Researcher: The target is bacterial 50S ribosomal protein L29.

Target sequence: MADLKIKDITKLETWNIKELRKLRMTINNRINEFENSSKQKELAKSNPLQNKNLDELKEILEKVLKAERELTTQNR

Starting nanobody sequence: EVQLVESGGGLVQPGRSLTLSCAASGFTLSKYEMGWYRQAPGKQRELVAAIAYDSPNYADSVKGRFTISRDNAKNSIYLQMNSLRPEDTALYYCAAISLSNIRFYWGQGTQVTVSS

Structure prediction before any mutation:
Amino acid sequence: MADLKIKDITKLETWNIKELRKLRMTINNRINEFENSSKQKELAKSNPLQNKNLDELKEILEKVLKAERELTTQNR
Amino acid sequence: EVQLVESGGGLVQPGRSLTLSCAASGFTLSKYEMGWYRQAPGKQRELVAAIAYDSPNYADSVKGRFTISRDNAKNSIYLQMNSLRPEDTALYYCAAISLSNIRFYWGQGTQVTVSS
């Protein structure tokens, strides 16, 4: 297994663009699972998204999108 | 009325390419995360690719083979699918996620079948 890093999701502004994009992908899938009443995929125990409810996922998604916008605006 | 209309699906041989299109009406794309999801027979629907603020993300299984793009002038998104494999066979859905309230809007889907 590649090196796993435990990242503090309360400090998303410190994450790089690759980390943010991967987190957004996981959030998008979990929200989709809630919307479709599908069984959620099990994540690693250390994953900060394990056991988050729908409202928490939406809140984190907003923060991820804000962080991504700031990084992509810098590069433009 | 919010509408998403997918097109471009079909039957293709392994190793070939397809481009999916999704035309949106009733809203401005820049206020949404736009994406492609797929559902294979007997499986849950899963994210393939999504884009917001010119920031794409991809499922690991398609990274390097698929490219999502957005054309705000045409109010459309695209999925360029290269090096197609049989496991890419699925019903592909266009989706829009409102950035203000994180609500999903879905198209009807377009079938992609990769088989010899």

Modeller: All the structures and binding effects discussed here are computed, not measured.

Researcher: With each chain numbered sequentially, the first design changes the binder's Pro56 to Tyr in CDR2 and Asn101 to Trp in CDR3. What happens?

Modeller: The pair is predicted to weaken binding. The backbone of Pro56 hydrogen-bonds to target Arg21, while Asn101 has no lasting contact with the target. With both aromatic rings added, the binder has no reliable placement, so neither change can be singled out. The starting design remains the running best.

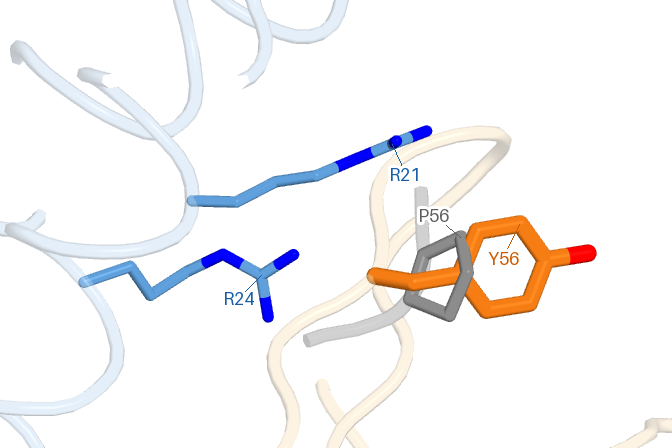
Pro56 to Tyr, overlaid on the earlier pose, with the old side chain gray, the new one orange and target Arg21 and Arg24 blue. These views use one predicted model apiece and draw its polar contacts as dashes; the discussion ignores those that don't recur across predictions.

Researcher: What about Ala52 to Val and Asp54 to Gly in CDR2, with Ile102 to Leu in CDR3?

Modeller: That design is predicted to bind worse. Ala52 grazes target Arg24 and Leu65, Asp54 grazes target Arg21, and Ile102 rests against target Lys58, Leu61 and Glu62. The new contacts are uncertain. Glycine may loosen the loop, and it removes a negative charge near an arginine, but its effect is not isolated.

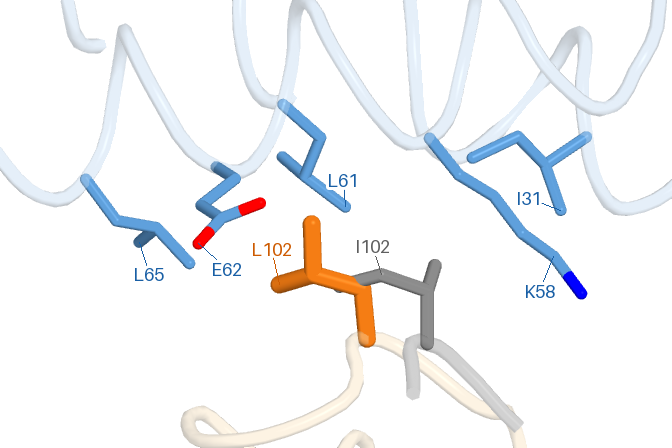
Ile102 to Leu, with target Lys58, Leu61, Glu62 and Leu65.

Researcher: And Phe104 to Trp alone, in CDR3?

Modeller: It is predicted to be deleterious. Phe104 lies against Ile31 and Glu35 on a target helix. The variant cannot be placed with confidence, so I can only infer that the larger indole ring suits this patch less well than a phenyl ring.

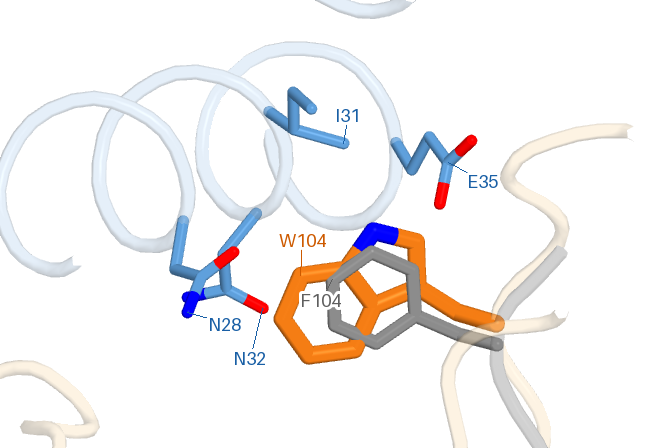
Phe104 to Trp, beside target Asn28, Ile31, Asn32 and Glu35.

Researcher: How does Pro56 to Ala fare with Ile97 to Tyr in CDR3?

Modeller: Binding is predicted to weaken. In the running best, Pro56 offers its backbone to target Arg21, and Ile97 only brushes target Asn28. Alanine frees the backbone and tyrosine adds bulk, but without a dependable pose it is unclear which matters.

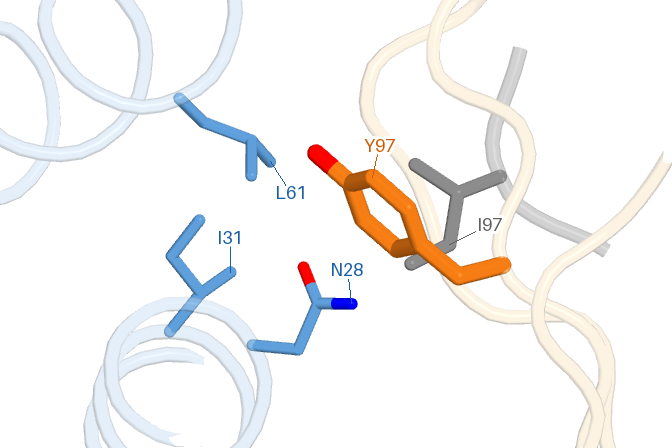
Ile97 to Tyr, near target Asn28, Ile31 and Leu61.

Researcher: Suppose the changes are Pro56 to Thr and Ile102 to Pro.

Modeller: Together they are predicted to be deleterious. They alter both the residue bonded to target Arg21 and the one packed against target Lys58, Leu61 and Glu62, and no clear binding arrangement emerges. Proline at 102 could distort CDR3, though this pair cannot establish that.

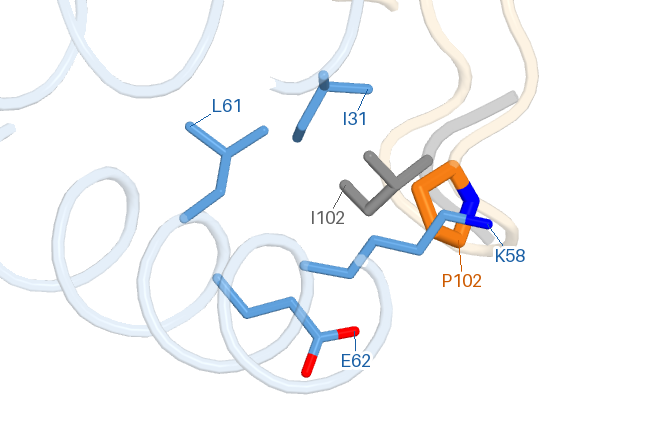
Ile102 to Pro, overlaid on the earlier pose, with target Lys58, Leu61 and Glu62.

Researcher: What does Ser55 to Glu do by itself in CDR2?

Modeller: It is predicted to weaken binding. Ser55 hydrogen-bonds to target Arg21 and Glu68, and through its backbone to target Arg24. A small hydroxyl can both donate and accept, which suits partners of opposite charge. The variant's placement is unresolved, but glutamate may be too long and may repel that target glutamate.

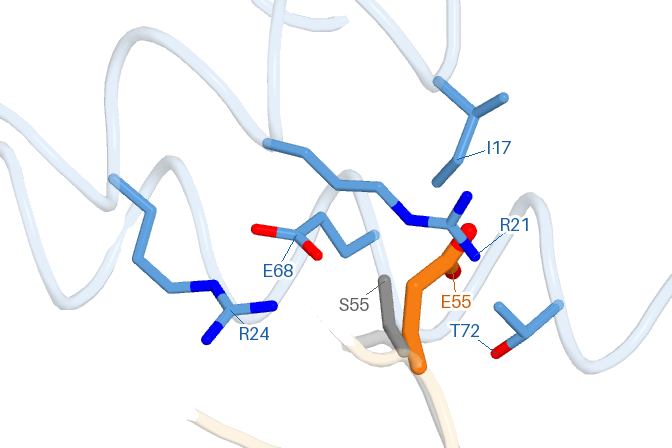
Ser55 to Glu, superimposed on the earlier pose, among target Arg21, Arg24 and Glu68.

Researcher: And Ser55 to Gly combined with Phe104 to Leu?

Modeller: This design is predicted to bind worse. Glycine lacks the hydroxyl that links target Arg21 and Glu68, and leucine replaces the flat ring lying on target Ile31 and Glu35. Either loss could matter, and there is no trustworthy pose to separate them.

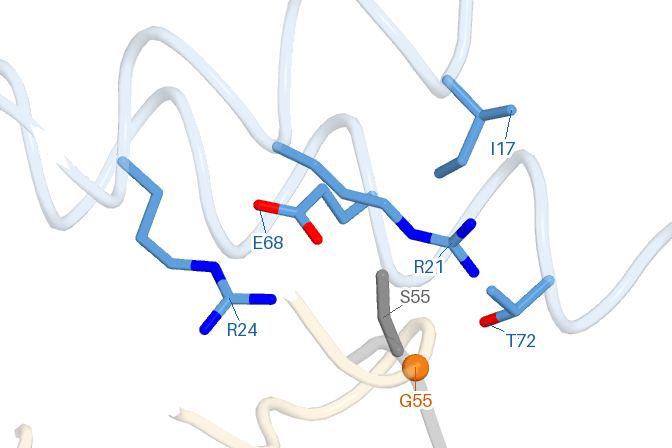
Ser55 to Gly, overlaid on the earlier pose, with target Arg21, Arg24 and Glu68.

Researcher: What about Ser55 to Asp alone?

Modeller: The change is predicted to be deleterious. Aspartate is shorter than glutamate, yet it too leaves the binder without a convincing placement. Length is therefore probably not the whole problem: a carboxylate could pair with target Arg21, but cannot replace serine as a donor to target Glu68.

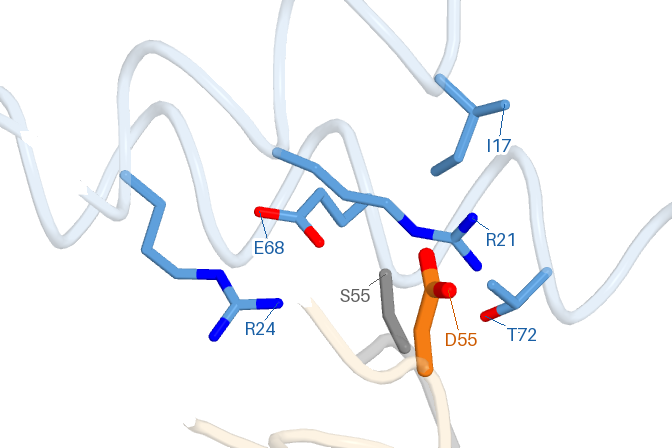
Ser55 to Asp, laid onto the earlier pose, beside target Arg21, Arg24 and Glu68.

Researcher: The next design has Pro56 to Val, plus Ser100 to Thr in CDR3.

Modeller: It is predicted to bind worse than the running best. Pro56 bonds to target Arg21 through its backbone, and Ser100 only skims target Glu62. Both replacements branch close to the backbone, but their contacts are uncertain, and the old ones do not explain the result.

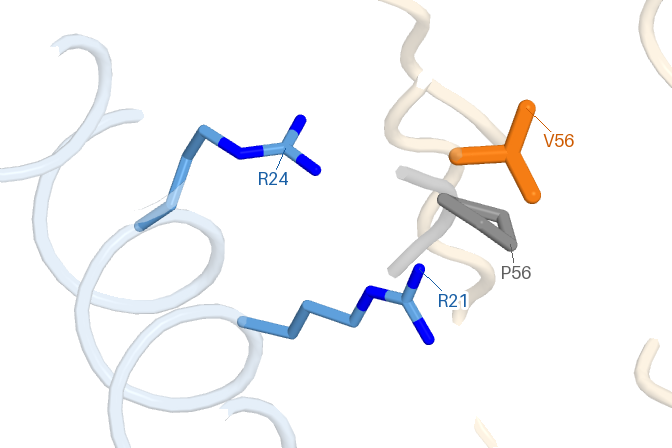
Pro56 to Val, next to target Arg21 and Arg24.

Researcher: What happens with Tyr53 to Gln in CDR2 and Ile102 to Gln?

Modeller: These changes are predicted to weaken binding. Tyr53 leans on target Leu65 and Arg69, and Ile102 on target Lys58, Leu61 and Glu62. Both patches offer a leucine and the hydrocarbon stems of charged residues. Polar glutamine plausibly covers such surfaces poorly, although no reliable structure shows it.

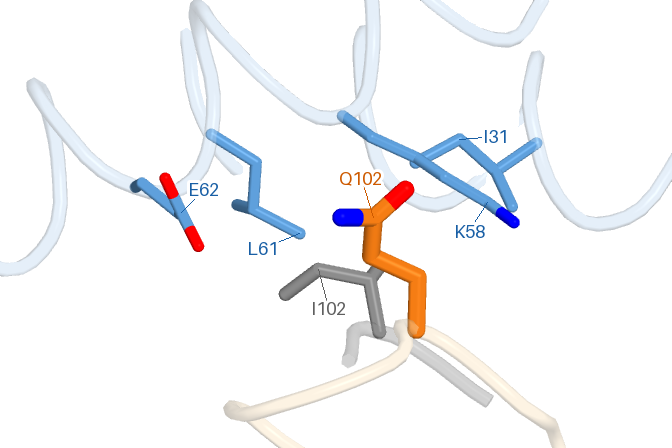
Ile102 to Gln, overlaid on the earlier pose, with target Lys58, Leu61 and Glu62.

Researcher: And Glu33 to Tyr in CDR1, together with Ser55 to Gln?

Modeller: The combination is predicted to be deleterious. Glu33 packs against target Arg24, forms a salt bridge with it and hydrogen-bonds to target Asn28. Tyrosine cannot keep that charge pairing, and glutamine may overreach serine's place between target Arg21 and Glu68. Where the variant sits is uncertain, as is each change's share.

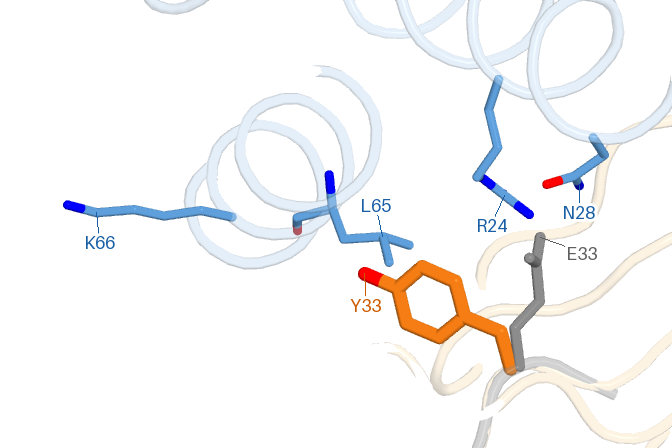
Glu33 to Tyr, superimposed on the earlier pose, near target Arg24, Asn28 and Leu65.

Researcher: How about Phe104 to Tyr on its own?

Modeller: Tyrosine there is predicted to weaken binding. It adds only a hydroxyl to the ring that meets target Ile31 and Glu35, yet the binder cannot be positioned reliably. The patch may favor the size and nonpolar character of phenylalanine. The starting design is still the running best.

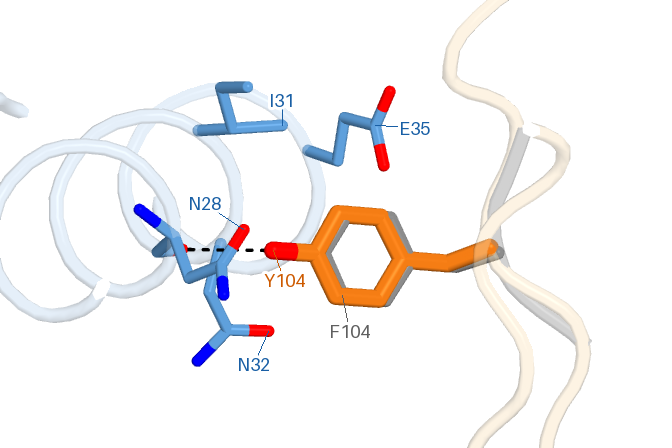
Phe104 to Tyr, with target Asn28, Ile31, Asn32 and Glu35.

Researcher: What does Asn57 to Ser do in CDR2?

Modeller: It is predicted to be beneficial, and this design becomes the running best. Asn57 hydrogen-bonds to the backbone of target Arg21 and packs against that residue and target Met25. Serine keeps only the methionine contact, while the binder's framework Leu47 gains packing against target Asn29. A smaller side chain may let the surfaces settle together, outweighing the lost hydrogen bond.

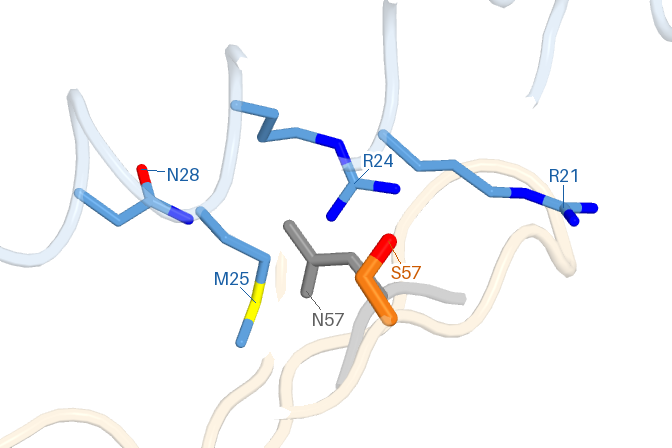
Asn57 to Ser, among target Arg21, Arg24, Met25 and Asn28.

Researcher: Keeping Ser57, what follows from Tyr53 to Phe, Pro56 to Ile and Ile102 to Leu?

Modeller: The design is predicted to bind better, and all three changes carry forward. Phe53 keeps tyrosine's packing against target Leu65 and Arg69, so those contacts do not need the hydroxyl. Pro56 by now only brushes target Arg21, and Ile56 brushes target Arg24 as well. Ile102 at this stage rests on target Lys58 and Leu61, whereas Leu102 also reaches target Glu62. The binder's Leu47 loses its packing against target Asn29. A closer nonpolar fit may explain the gain, but no single change can take the credit.

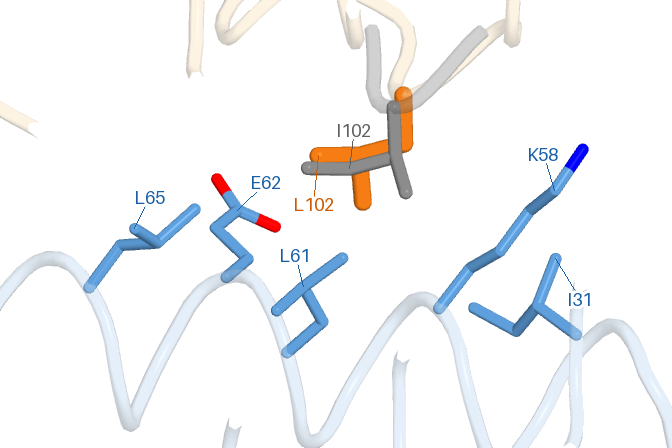
Ile102 to Leu, beside target Lys58, Leu61, Glu62 and Leu65.

Researcher: On that background, what about Ala52 to Val and Ile97 to Asn?

Modeller: The pair is predicted to strengthen binding, giving a new running best. Val52 packs against target Arg24 and Leu65, which alanine only grazes. Asn97, like isoleucine, makes marginal contact with target Asn28 and Leu61.

Other binder residues adjust. Arg45 gains packing against target Asn32, Phe53 reaches target Glu68, and the Ile56 backbone bonds to target Arg21. In exchange, Tyr37 loses its packing with target Asn32, Phe104 its packing with target Glu35, and Ser55 its backbone bond to target Arg24. Valine filling a gap is a plausible explanation, though it is not isolated. Val52 and Leu102 also appear with Gly54 in an earlier design predicted to bind worse, so the accompanying residues matter.

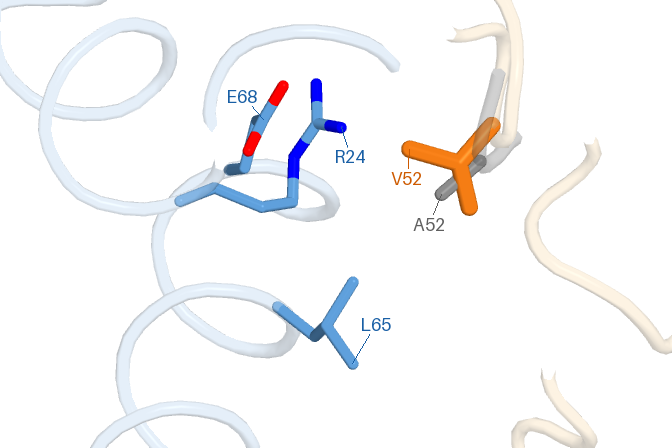
Ala52 to Val, with target Arg24, Leu65 and Glu68.

Researcher: How does Phe104 to Trp fare in this running best?

Modeller: It is predicted to be deleterious here too, so phenylalanine stays. Phe104 lies against target Ile31, whereas tryptophan lies against target Asn28 instead. Trading a hydrophobic partner for a polar one probably gives the ring a poorer seat.

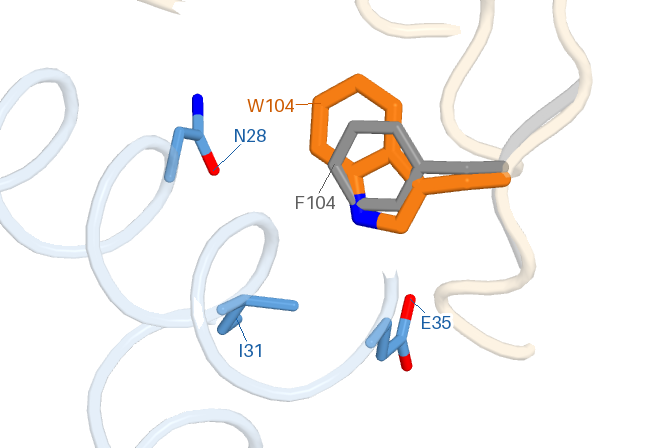
Phe104 to Trp, near target Asn28, Ile31 and Glu35.

Researcher: And Asn97 to Thr, Ser98 to Pro and Phe104 to Trp together, all in CDR3?

Modeller: That design is predicted to bind far worse. Asn97 only skims target Asn28 and Leu61, Ser98 has no persistent target contact, and Phe104 covers target Ile31. The variant has no credible pose. Tryptophan is already unfavorable alone, and proline might also bend the loop, but the contributions cannot be separated.

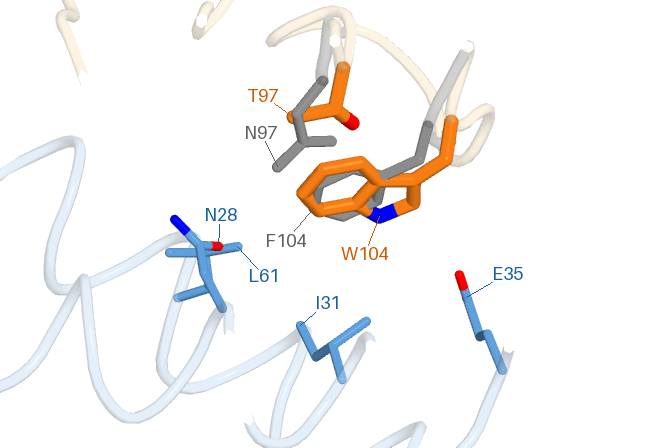
Phe104 to Trp and Asn97 to Thr, overlaid on the earlier pose, with target Asn28, Ile31, Glu35 and Leu61.

Researcher: What about Glu33 to Trp, with Ser55 to Lys and Ala59 to Leu in CDR2?

Modeller: They are predicted to weaken binding greatly. Tryptophan removes the charge that pairs with target Arg24. Lysine replaces the hydroxyl bonded to target Arg21 and Glu68 with a long, positive side chain. Ala59 only lightly touches target Met25. The new contacts cannot be read reliably, but extra bulk and a more positive surface probably suit the target's arginines poorly.

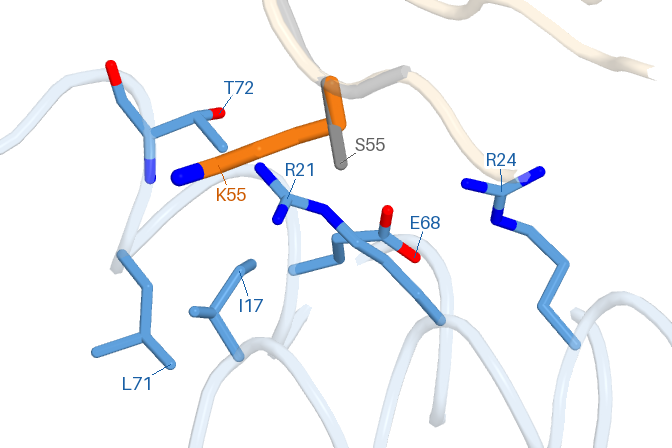
Ser55 to Lys, laid onto the earlier pose, among target Arg21, Arg24 and Glu68.

Researcher: What does Leu102 to Pro do alone?

Modeller: It is predicted to be strongly deleterious. Proline still packs against target Lys58, Leu61 and Glu62, as leucine does, while the binder's Ile56 loses its backbone bond to target Arg21. Those contacts hardly explain so large an effect. Proline's short, constrained ring may cover the patch less fully or strain CDR3.

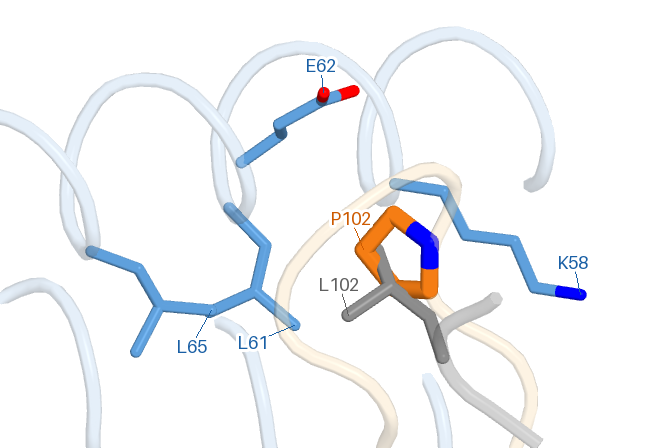
Leu102 to Pro, with target Lys58, Leu61, Glu62 and Leu65.

Researcher: Which design is best overall?

Modeller: The one carrying Ala52 to Val, Tyr53 to Phe, Pro56 to Ile, Asn57 to Ser, Ile97 to Asn and Ile102 to Leu. It is predicted to bind far better than the start, with moderate confidence in the modelled interface.

Its sequence: EVQLVESGGGLVQPGRSLTLSCAASGFTLSKYEMGWYRQAPGKQRELVAAIVFDSISYADSVKGRFTISRDNAKNSIYLQMNSLRPEDTALYYCAANSLSNLRFYWGQGTQVTVSS

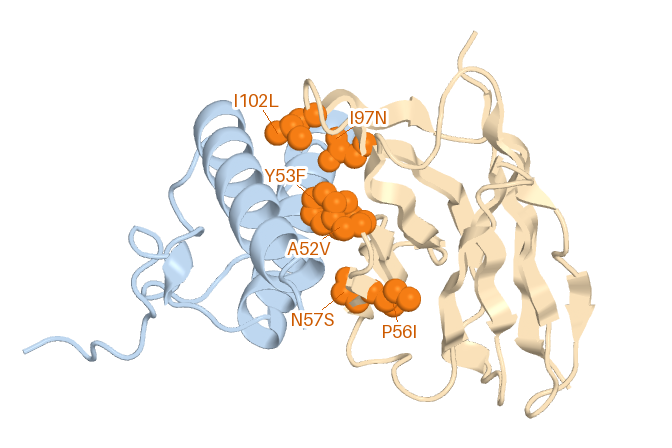
The whole final complex, with the target pale blue, the binder pale orange and the side chains that differ from the start as orange spheres.

Researcher: So what does this target want from a binder?

Modeller: Around the target's Arg21 and Arg24, the predictions favor an acid and small polar side chains. The binder's Glu33 pairs with target Arg24 and bonds to target Asn28, while Ser55 links target Arg21 and Glu68. Ser57, the only change predicted to help on its own, ends up against target Arg21 and Met25 and bonded to target Arg24.

Along the target's helical surface from Lys58 to Arg69, they favor nonpolar packing from the binder's Val52, Phe53, Leu99 and Leu102, although the gains there come from combined changes. They also favor a plain phenyl ring at binder position 104, against target Ile31. The framework contributes through Gln44, Arg45, Leu47 and Trp106, which meet the target between Met25 and Lys39, but alternatives there are untested.

In the binder, the predictions argue against acids at 55, tryptophan or tyrosine at 104, and proline at 102. Aromatics at 33 and glycine, glutamine or lysine at 55 also look unfavorable, though only in combination with other changes.